# Designing a nanobody against a DUF1033 family protein

How does a binder grip a surface that is both oily and charged? This site, on a DUF1033 family protein from Bacilli, sets tryptophans, phenylalanines and a methionine among lysines and acidic loops. Covering nonpolar groups is generally favorable, but polar groups that lose their water need new partners.

Target sequence: MYEVIYMKADFEPWWMFEGWEEEVLSRQTFFDECHAMNFLEETLSNLRVKYKNESVKKNCFFAFWSENEKLSCEACSDDLQIYHGIILLFEGRPYSKWK

Starting nanobody: QVQLQESGGGLVQTGGSLRLSCKASGRTFSELIMAWSRQAPGKQREFVASIDEDGDSTYYSGSVKGRFTVSRDNAKETVYLQMNDLKPEDSAVYYCAANDASVQTIRRNEFEYWGRGTQVTVSS

Here is the predicted structure of the unmutated complex.
């Protein structure tokens, strides 16, 4: 079973820090890899129109951001960058073609 | 399997700077995600910063963001923590930590490998 996760957090999705599941905004489930990949490609295409900045890690984690979208943090030396994250999961784990 | 040795701790005045180093051995350094945590007396261990295996991504806790910089030199098998604008509340034992980059979920204080720590004391 494949899942395409959309999340919004002050960290890139590939860190998967404890509690990251609380930052998930939507989850789409697919039984078929091709349908999951088509949905992923459409999702990424839409985000690339909206955001100038993108980073990809391990072909299953995607981060998008605008430099002006930040959280105020009184206790911090700097504002926190907000990332729009996409994760492709297979069987509840990050998707991997290599294994 | 991985041995981590911190150095560079000491006494420093408020507003001062200090640079910590952590030497890793026993495994290919470029396959490790590296991190720093700290623990003050009577408090729980607190995540400070992390850096991915190639150094392209860094992450900082809110309490240190903008003041601390994590970096790595894979040729020297060393990770660094540059600490600027130090405050008394930064006083702690600082620990170097590591995971295999293949680990998919990071619990900020449950890294696989840990150093013995180095003391940082920030005086008023």
């Amino acid at each position: 079973m494949y899942e395409v996760i959309y999340m919004k957090a002050d960290f890139e999705p590939w860190w998967m820090f404890e509690g990251w599941e609380e930052e998930v905004l939507s989850r789409q489930t697919f039984f078929d890899e091709c349908h999951a990949m088509n949905f992923l490609e459409e999702t990424l295409s839409n985000l690339r129109v909206k955001y100038k900045n993108e980073s990809v890690k391990k072909n299953c984690f995607f981060a998008f951001w605008s430099e002006n979208e930040k959280l105020s943090c009184e206790a911090c030396s700097d504002d926190l960058q907000i990332y729009h994250g996409i994760i492709l999961l297979f069987e509840g784990r990050p998707y991997s073609k290599w294994k | 399997q991985v041995q981590l040795q911190e150095s560079g701790g000491g006494l420093v005045q408020t507003g001062g700077s200090l640079r910590l180093s952590c030497k890793a051995s026993g495994r290919t350094f470029s396959e490790l995600i590296m991190a720093w945590s700290r623990q003050a007396p009577g408090k729980q261990r607190e995540f400070v910063a992390s850096i991915d295996e190639d150094g392209d991504s860094t992450y900082y806790s809110g309490s240190v963001k903008g003041r601390f910089t994590v970096s790595r030199d894979n040729a020297k098998e060393t990770v660094y923590l540059q600490m600027n604008d130090l405050k008394p509340e930064d006083s702690a034992v600082y620990y170097c930590a590591a995971n295999d980059a293949s680990v998919q979920t990071i619990r900020r204080n449950e890294f696989e490998y840990w150093g013995r720590g180095t003391q940082v004391t920030v005086s008023s």

Residues are numbered sequentially along each chain, not by an antibody scheme, and CDR1 to CDR3 are the nanobody's variable loops. Every structure and outcome here is a model's prediction, not an experimental finding. Each mutant is made from, and compared with, the working design, meaning the best one so far.

1. Which direction does binding move with I106K, in CDR3? Prediction: downward. The binder's Ile106 rests against target Trp15 and Phe17 while its backbone hydrogen-bonds to those of Met16 and Glu18. With lysine, no reliable binding arrangement emerges. A charged side chain probably suits this aromatic patch poorly.

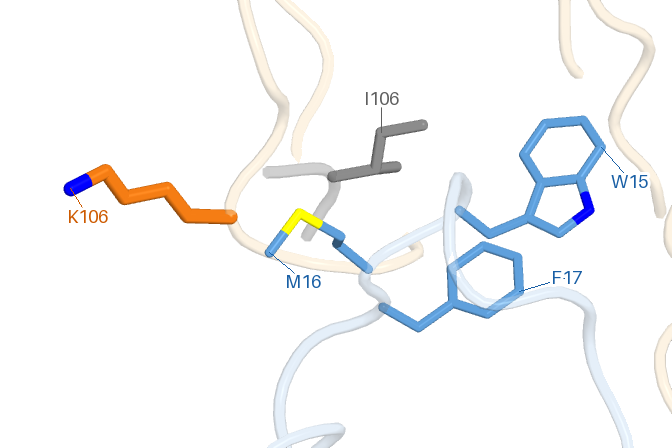
I106K is overlaid on the earlier design's pose near target Trp15, Met16 and Phe17, with the old side chain gray, the new one orange and target residues blue. Dashes in these pictures mark polar contacts in a single prediction; the text follows the consensus of the predictions, so the two can differ.

2. Does E53D, in CDR2, improve recognition of the target? Prediction: no, recognition worsens. The binder's Glu53 forms a salt bridge with target Lys57, and the mutant cannot be placed with confidence. Aspartate keeps the charge but is one carbon shorter, which suggests that reach matters here.

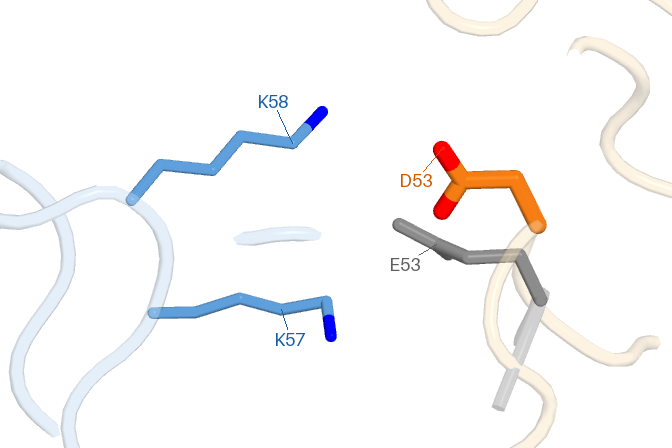
E53D is shown with target Lys57 and Lys58.

3. If D52I goes into CDR2, is the complex more or less stable? Prediction: about equally stable. Isoleucine trades the salt bridge between binder Asp52 and target Lys57 for packing against target Trp15 and Lys57. Among other shifts, binder Asp56 replaces Glu53 as a partner for that lysine. The new contacts may offset the lost ones, and the working design retains Asp52.

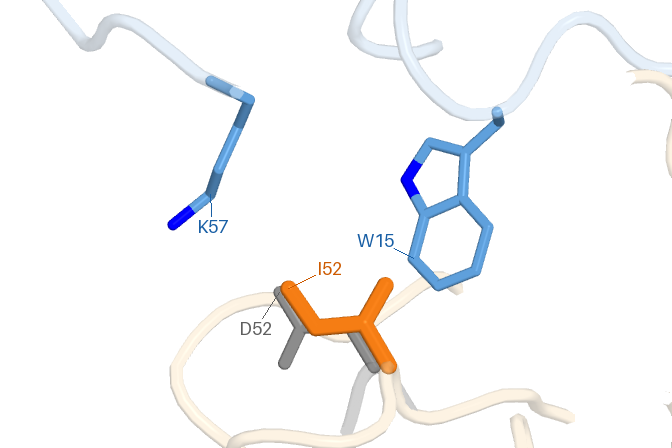
D52I is shown with target Trp15 and Lys57.

4. What is the call on Q104Y, in CDR3: keep, cut or indifferent? Prediction: keep; binding improves. Both side chains lie against target Pro94, but a broad aromatic ring plausibly fits the proline better than a flexible amide does. Elsewhere, binder Glu53 switches from target Lys57 to Lys58, binder Ser63 gains a backbone hydrogen bond to target Ser77, and binder Phe47 leaves target Phe17. Q104Y joins the working design.

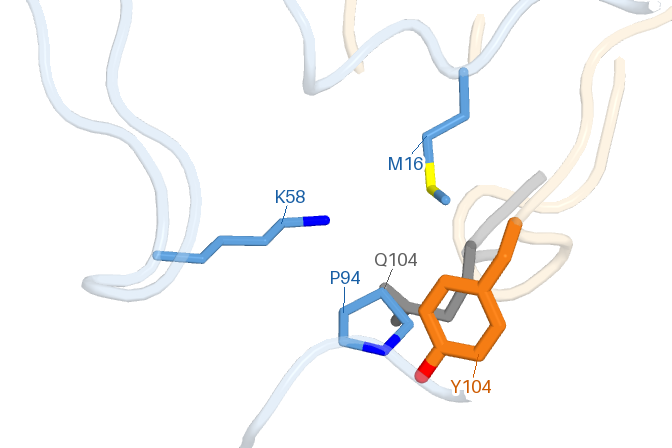
Q104Y is shown with target Met16, Lys58 and Pro94.

5. Suppose the working design acquires S57T, in CDR2: which way does binding move? Prediction: downward, most likely. The binder's Ser57 touches target Trp14 and hydrogen-bonds to it. Threonine retains a hydroxyl, yet the mutant's placement becomes uncertain. Its extra methyl group may crowd the site or turn the hydroxyl away.

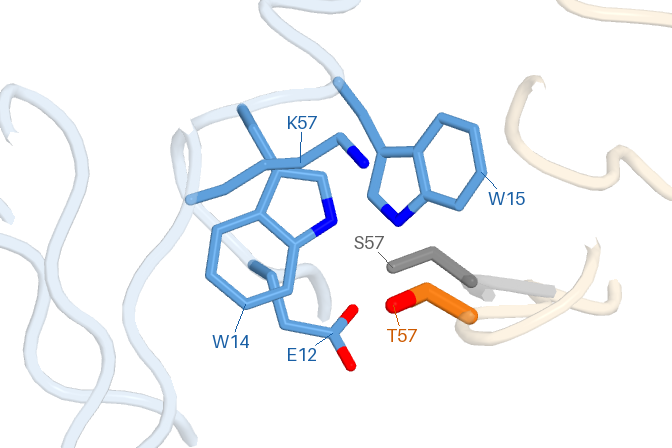
S57T is shown with target Glu12, Trp14, Trp15 and Lys57.

6. Which direction does binding move with Y104V, in CDR3? Prediction: downward. Valine still contacts target Pro94, as tyrosine does, and binder Arg107 even gains a salt bridge with target Glu18. Simply touching the proline seems insufficient, and the larger, flatter surface of tyrosine is the likely advantage.

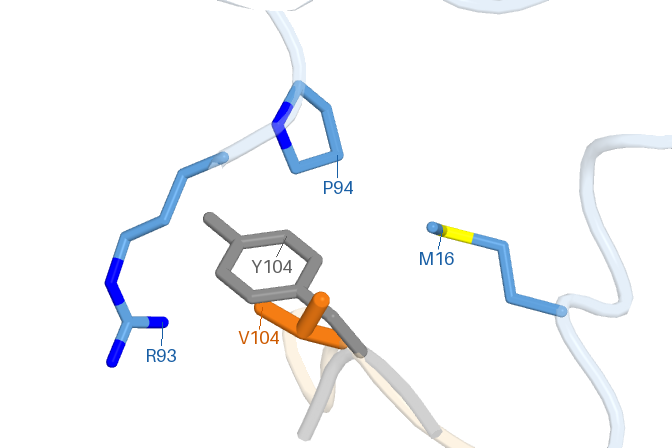
Y104V is shown with target Met16, Arg93 and Pro94.

7. Does S57R, in CDR2, confer better recognition? Prediction: no, recognition worsens. Arginine lies against target Trp14 and Lys57 and bonds to the backbone of Val56, but gives up serine's hydrogen bond to Trp14. The binder's Ile106, Arg107 and Arg108 also lose contacts with target Met16, Glu18 and Phe17, respectively. Accommodating the long side chain may disturb CDR3.

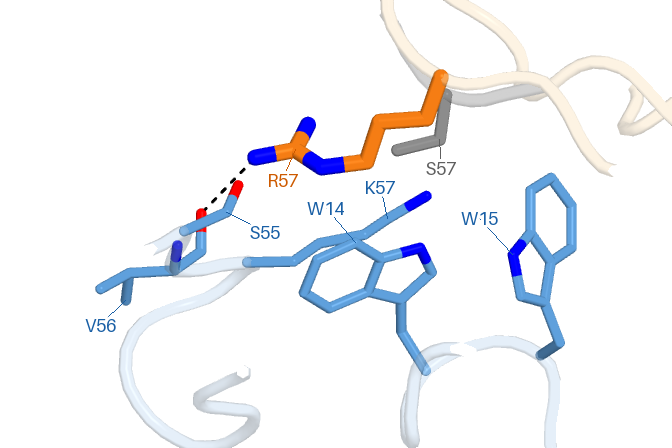
S57R is shown with target Trp14, Trp15, Ser55, Val56 and Lys57.

8. With Y59F in CDR2, is the complex more or less stable? Prediction: less stable. The ring still sits against target Phe11, Trp15 and Phe17, but removing the hydroxyl removes a hydrogen bond to target Asp10. Binder Ile106 also loses its packing against Trp15 and Phe17. Tyrosine appears to suit this spot because it serves aromatic and acidic neighbors at once.

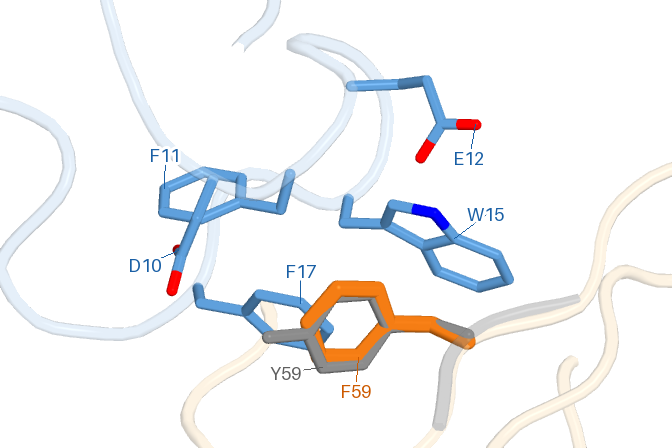
Y59F is shown with target Asp10, Phe11, Trp15 and Phe17.

9. Keep, cut or indifferent: what is the call on S57G, in CDR2? Prediction: cut; binding worsens greatly. Glycine removes the side chain that touches and bonds to target Trp14, and no dependable complex is modelled. Added backbone flexibility may contribute. Together with threonine and arginine, this suggests that the position needs a small, unbranched hydrogen-bonding group.

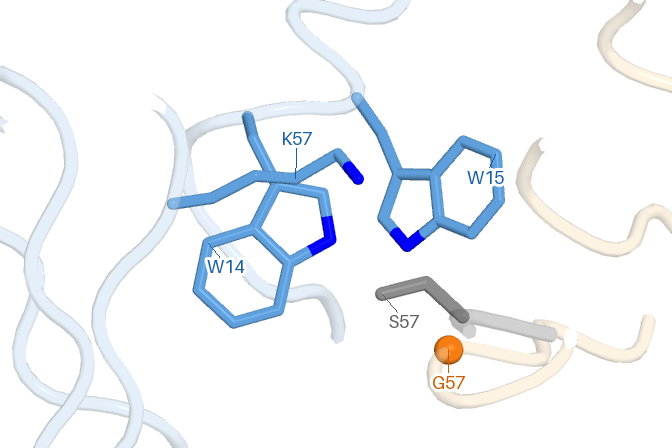
S57G is shown with target Trp14, Trp15 and Lys57.

10. If the working design takes on D52E, in CDR2, where does binding go? Prediction: sharply downward, most likely. Binder Asp52 lies against target Lys57 and pairs with its charge, whereas the glutamate mutant has no convincing placement. Since uncharged isoleucine is tolerated in the starting design, the trouble is probably length: glutamate may push its charge too far into a confined space.

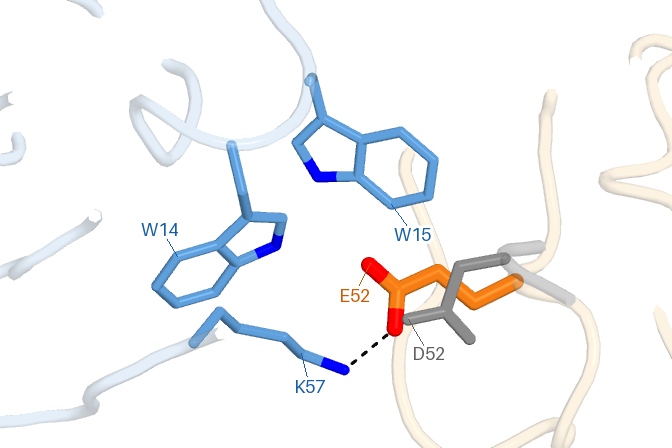
D52E is shown with target Trp14, Trp15 and Lys57.

11. Which way does binding move with I33L, in CDR1? Prediction: downward. Binder Ile33 only grazes target Trp15, while leucine makes fuller contact, and binder Phe47 returns to target Phe17. However, binder Ile106 loses its contact with Trp15 and its backbone bonds to target Met16 and Glu18. The local gain seems to cost a more valuable grip by CDR3.

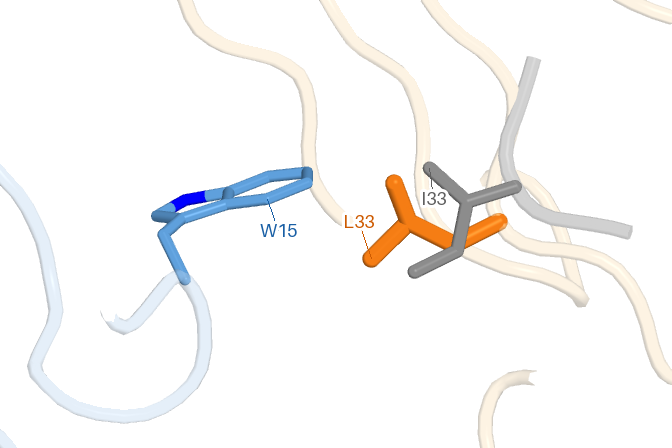
I33L is shown with target Trp15.

12. Does D54G, in CDR2, improve recognition of the target? Prediction: yes, recognition improves. Binder Asp54 hardly reaches target Lys57, and glycine makes no lasting contact at all. Binder Glu53 moves from target Lys58 back to Lys57, and binder Lys65 gains a hydrogen bond to the backbone of target Asp79. The benefit looks indirect, perhaps from an easier turn or less repulsion within this acidic loop. D54G is carried forward with Q104Y.

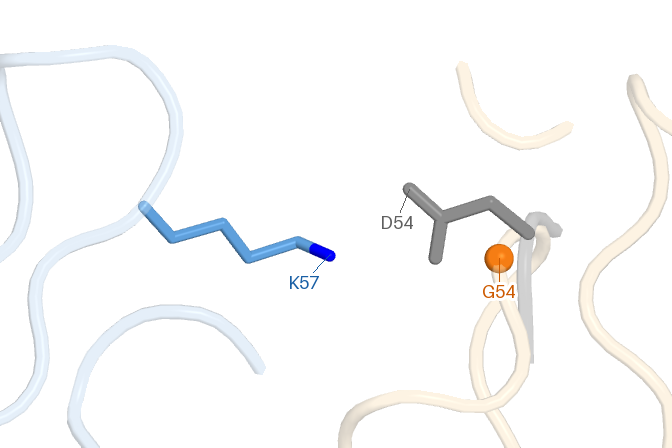
D54G is shown with target Lys57.

13. If T105P goes into CDR3, is the complex more or less stable? Prediction: much more stable. Threonine only brushes target Met16, Phe17, Glu18 and Trp20, whereas proline settles against Glu18. Binder Tyr104 gains packing against target Met16 and a hydrogen bond to target Lys58, which also forms a salt bridge with binder Glu53. Binder Arg108 loses its salt bridge and backbone hydrogen bond to Glu18. Proline restricts the backbone and may hold the loop in a shape that fits. T105P enters the working design.

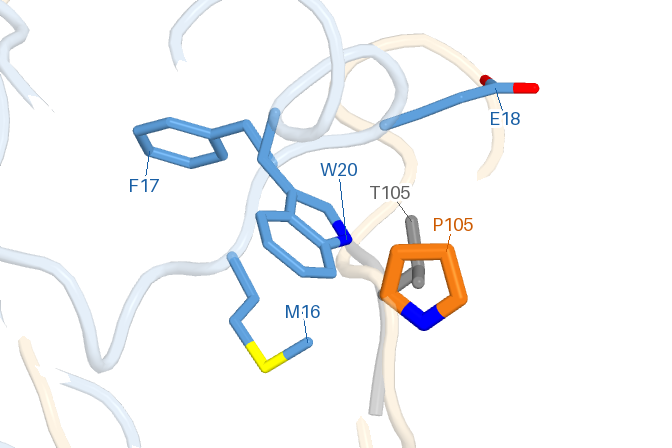
T105P is shown with target Met16, Phe17, Glu18 and Trp20.

14. What is the call on R108M, in CDR3: keep, cut or indifferent? Prediction: cut; binding worsens. Methionine lies against target Phe17 just as arginine does. In the binder's framework, Gly62 and Ser63 lose hydrogen bonds to target Ser77, while Lys65 trades its bond to target Asp79 for contacts with Ser77 and Leu80. The contacts at position 108 itself do not explain the decline.

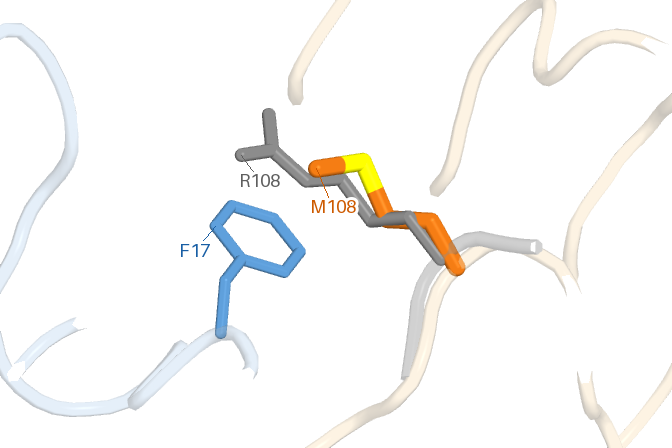
R108M is shown with target Phe17.

15. Suppose the working design acquires S50R, in CDR2: which way does binding move? Prediction: steeply downward, most likely. The binder's small Ser50 sits against target Trp15, and with arginine the model finds no trustworthy arrangement. There is probably too little room beside that ring for a long, charged side chain.

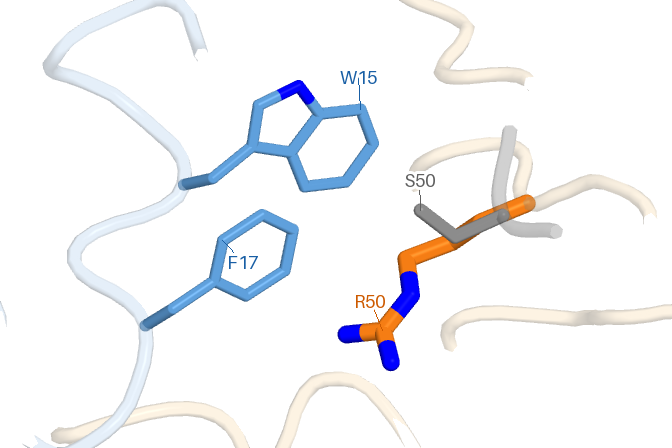
S50R is shown with target Trp15 and Phe17.

16. Which direction does binding move with P105L, in CDR3? Prediction: far downward. Leucine contacts target Pro94 instead of Glu18. Hydrogen bonds disappear across the interface, from binder Tyr104 to target Lys58, binder Ser57 to target Trp15, and binder Lys65 to target Asp79. Such scattered losses fit the idea that proline's backbone constraint helps seat the whole binder.

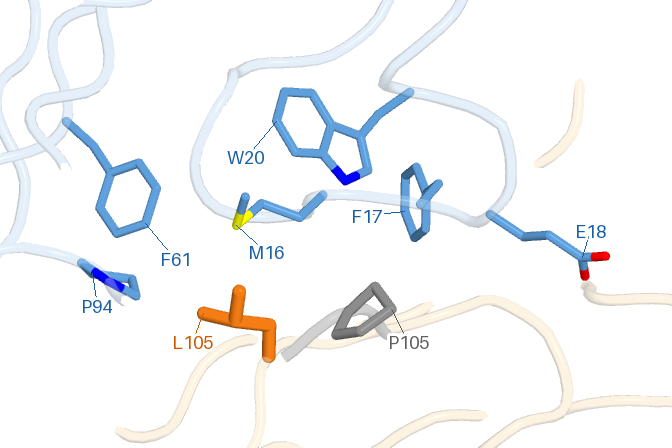
P105L is shown with target Met16, Glu18, Trp20, Phe61 and Pro94.

17. Does P105I, in CDR3, confer better recognition? Prediction: no, recognition worsens greatly. Where proline rests against target Glu18, isoleucine only skims Met16 and Glu18. Binder Tyr104 gains contact with target Arg93, but binder Glu53, Ala101 and Tyr104 all lose their bonds to target Lys58. Threonine, leucine and isoleucine all fall far short of proline, pointing to its ring more than to hydrophobicity.

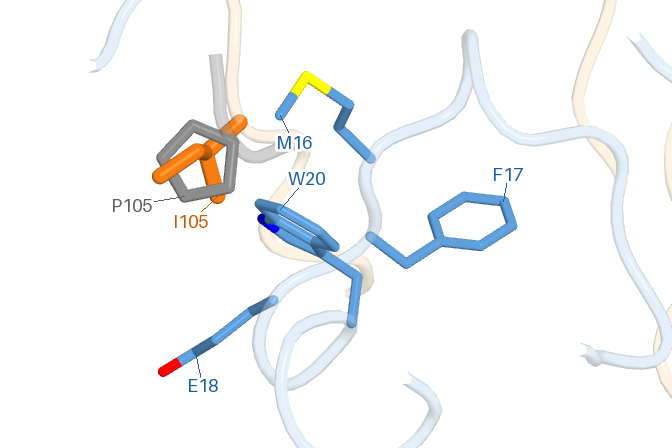
P105I is shown with target Met16, Phe17, Glu18 and Trp20.

The best design overall is Q104Y+D54G+T105P. It is predicted to bind far better than the starting nanobody, and its interface is modelled with confidence.

Final sequence: QVQLQESGGGLVQTGGSLRLSCKASGRTFSELIMAWSRQAPGKQREFVASIDEGGDSTYYSGSVKGRFTVSRDNAKETVYLQMNDLKPEDSAVYYCAANDASVYPIRRNEFEYWGRGTQVTVSS

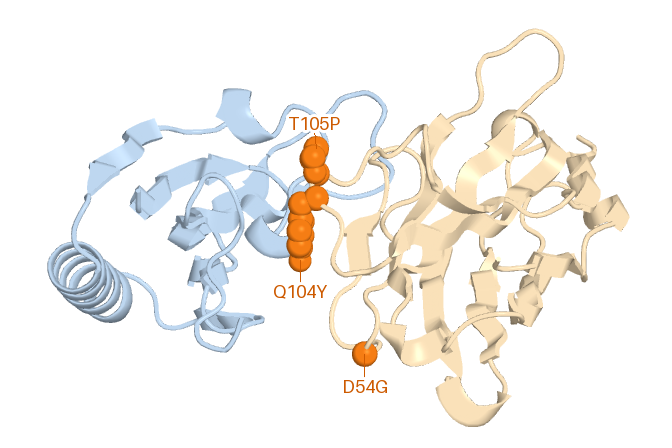
The final complex is shown with the target pale blue, the binder pale orange and the side chains that differ from the start as orange spheres.

What does this target want from a binder? The predictions favor covering its Trp15 and Phe17 with nonpolar surfaces, supplied by binder Ile106 and Tyr59. Both also make polar contacts: Ile106 pairs with the backbone of target Met16 and Glu18, and the Tyr59 hydroxyl reaches target Asp10. In CDR3, they favor a rigid proline at 105 beside a tyrosine at 104, which lies against target Met16, Phe61 and Pro94 and bonds to Lys58. Arginine is preferred to methionine at binder position 108.

In CDR2, the predictions favor small serines at 50 and 57 against the target's tryptophans, glutamate at 53 to reach target Lys57 and Lys58, and glycine at 54. Position 52 does far better with aspartate than with glutamate, though isoleucine is tolerated in the starting design. The binder's framework residues Gly62, Ser63, Lys65 and Arg67 add contacts with the target loop from Ser77 to Asp79, but no mutant tests them directly.

The predictions disfavor long, positive side chains at binder positions 50, 57 and 106, loss of the hydroxyl at 57 or 59, and replacement of Pro105. They also caution against seemingly mild substitutions such as I33L, E53D and S57T, since a small change in length or branching can be enough to weaken the modelled complex.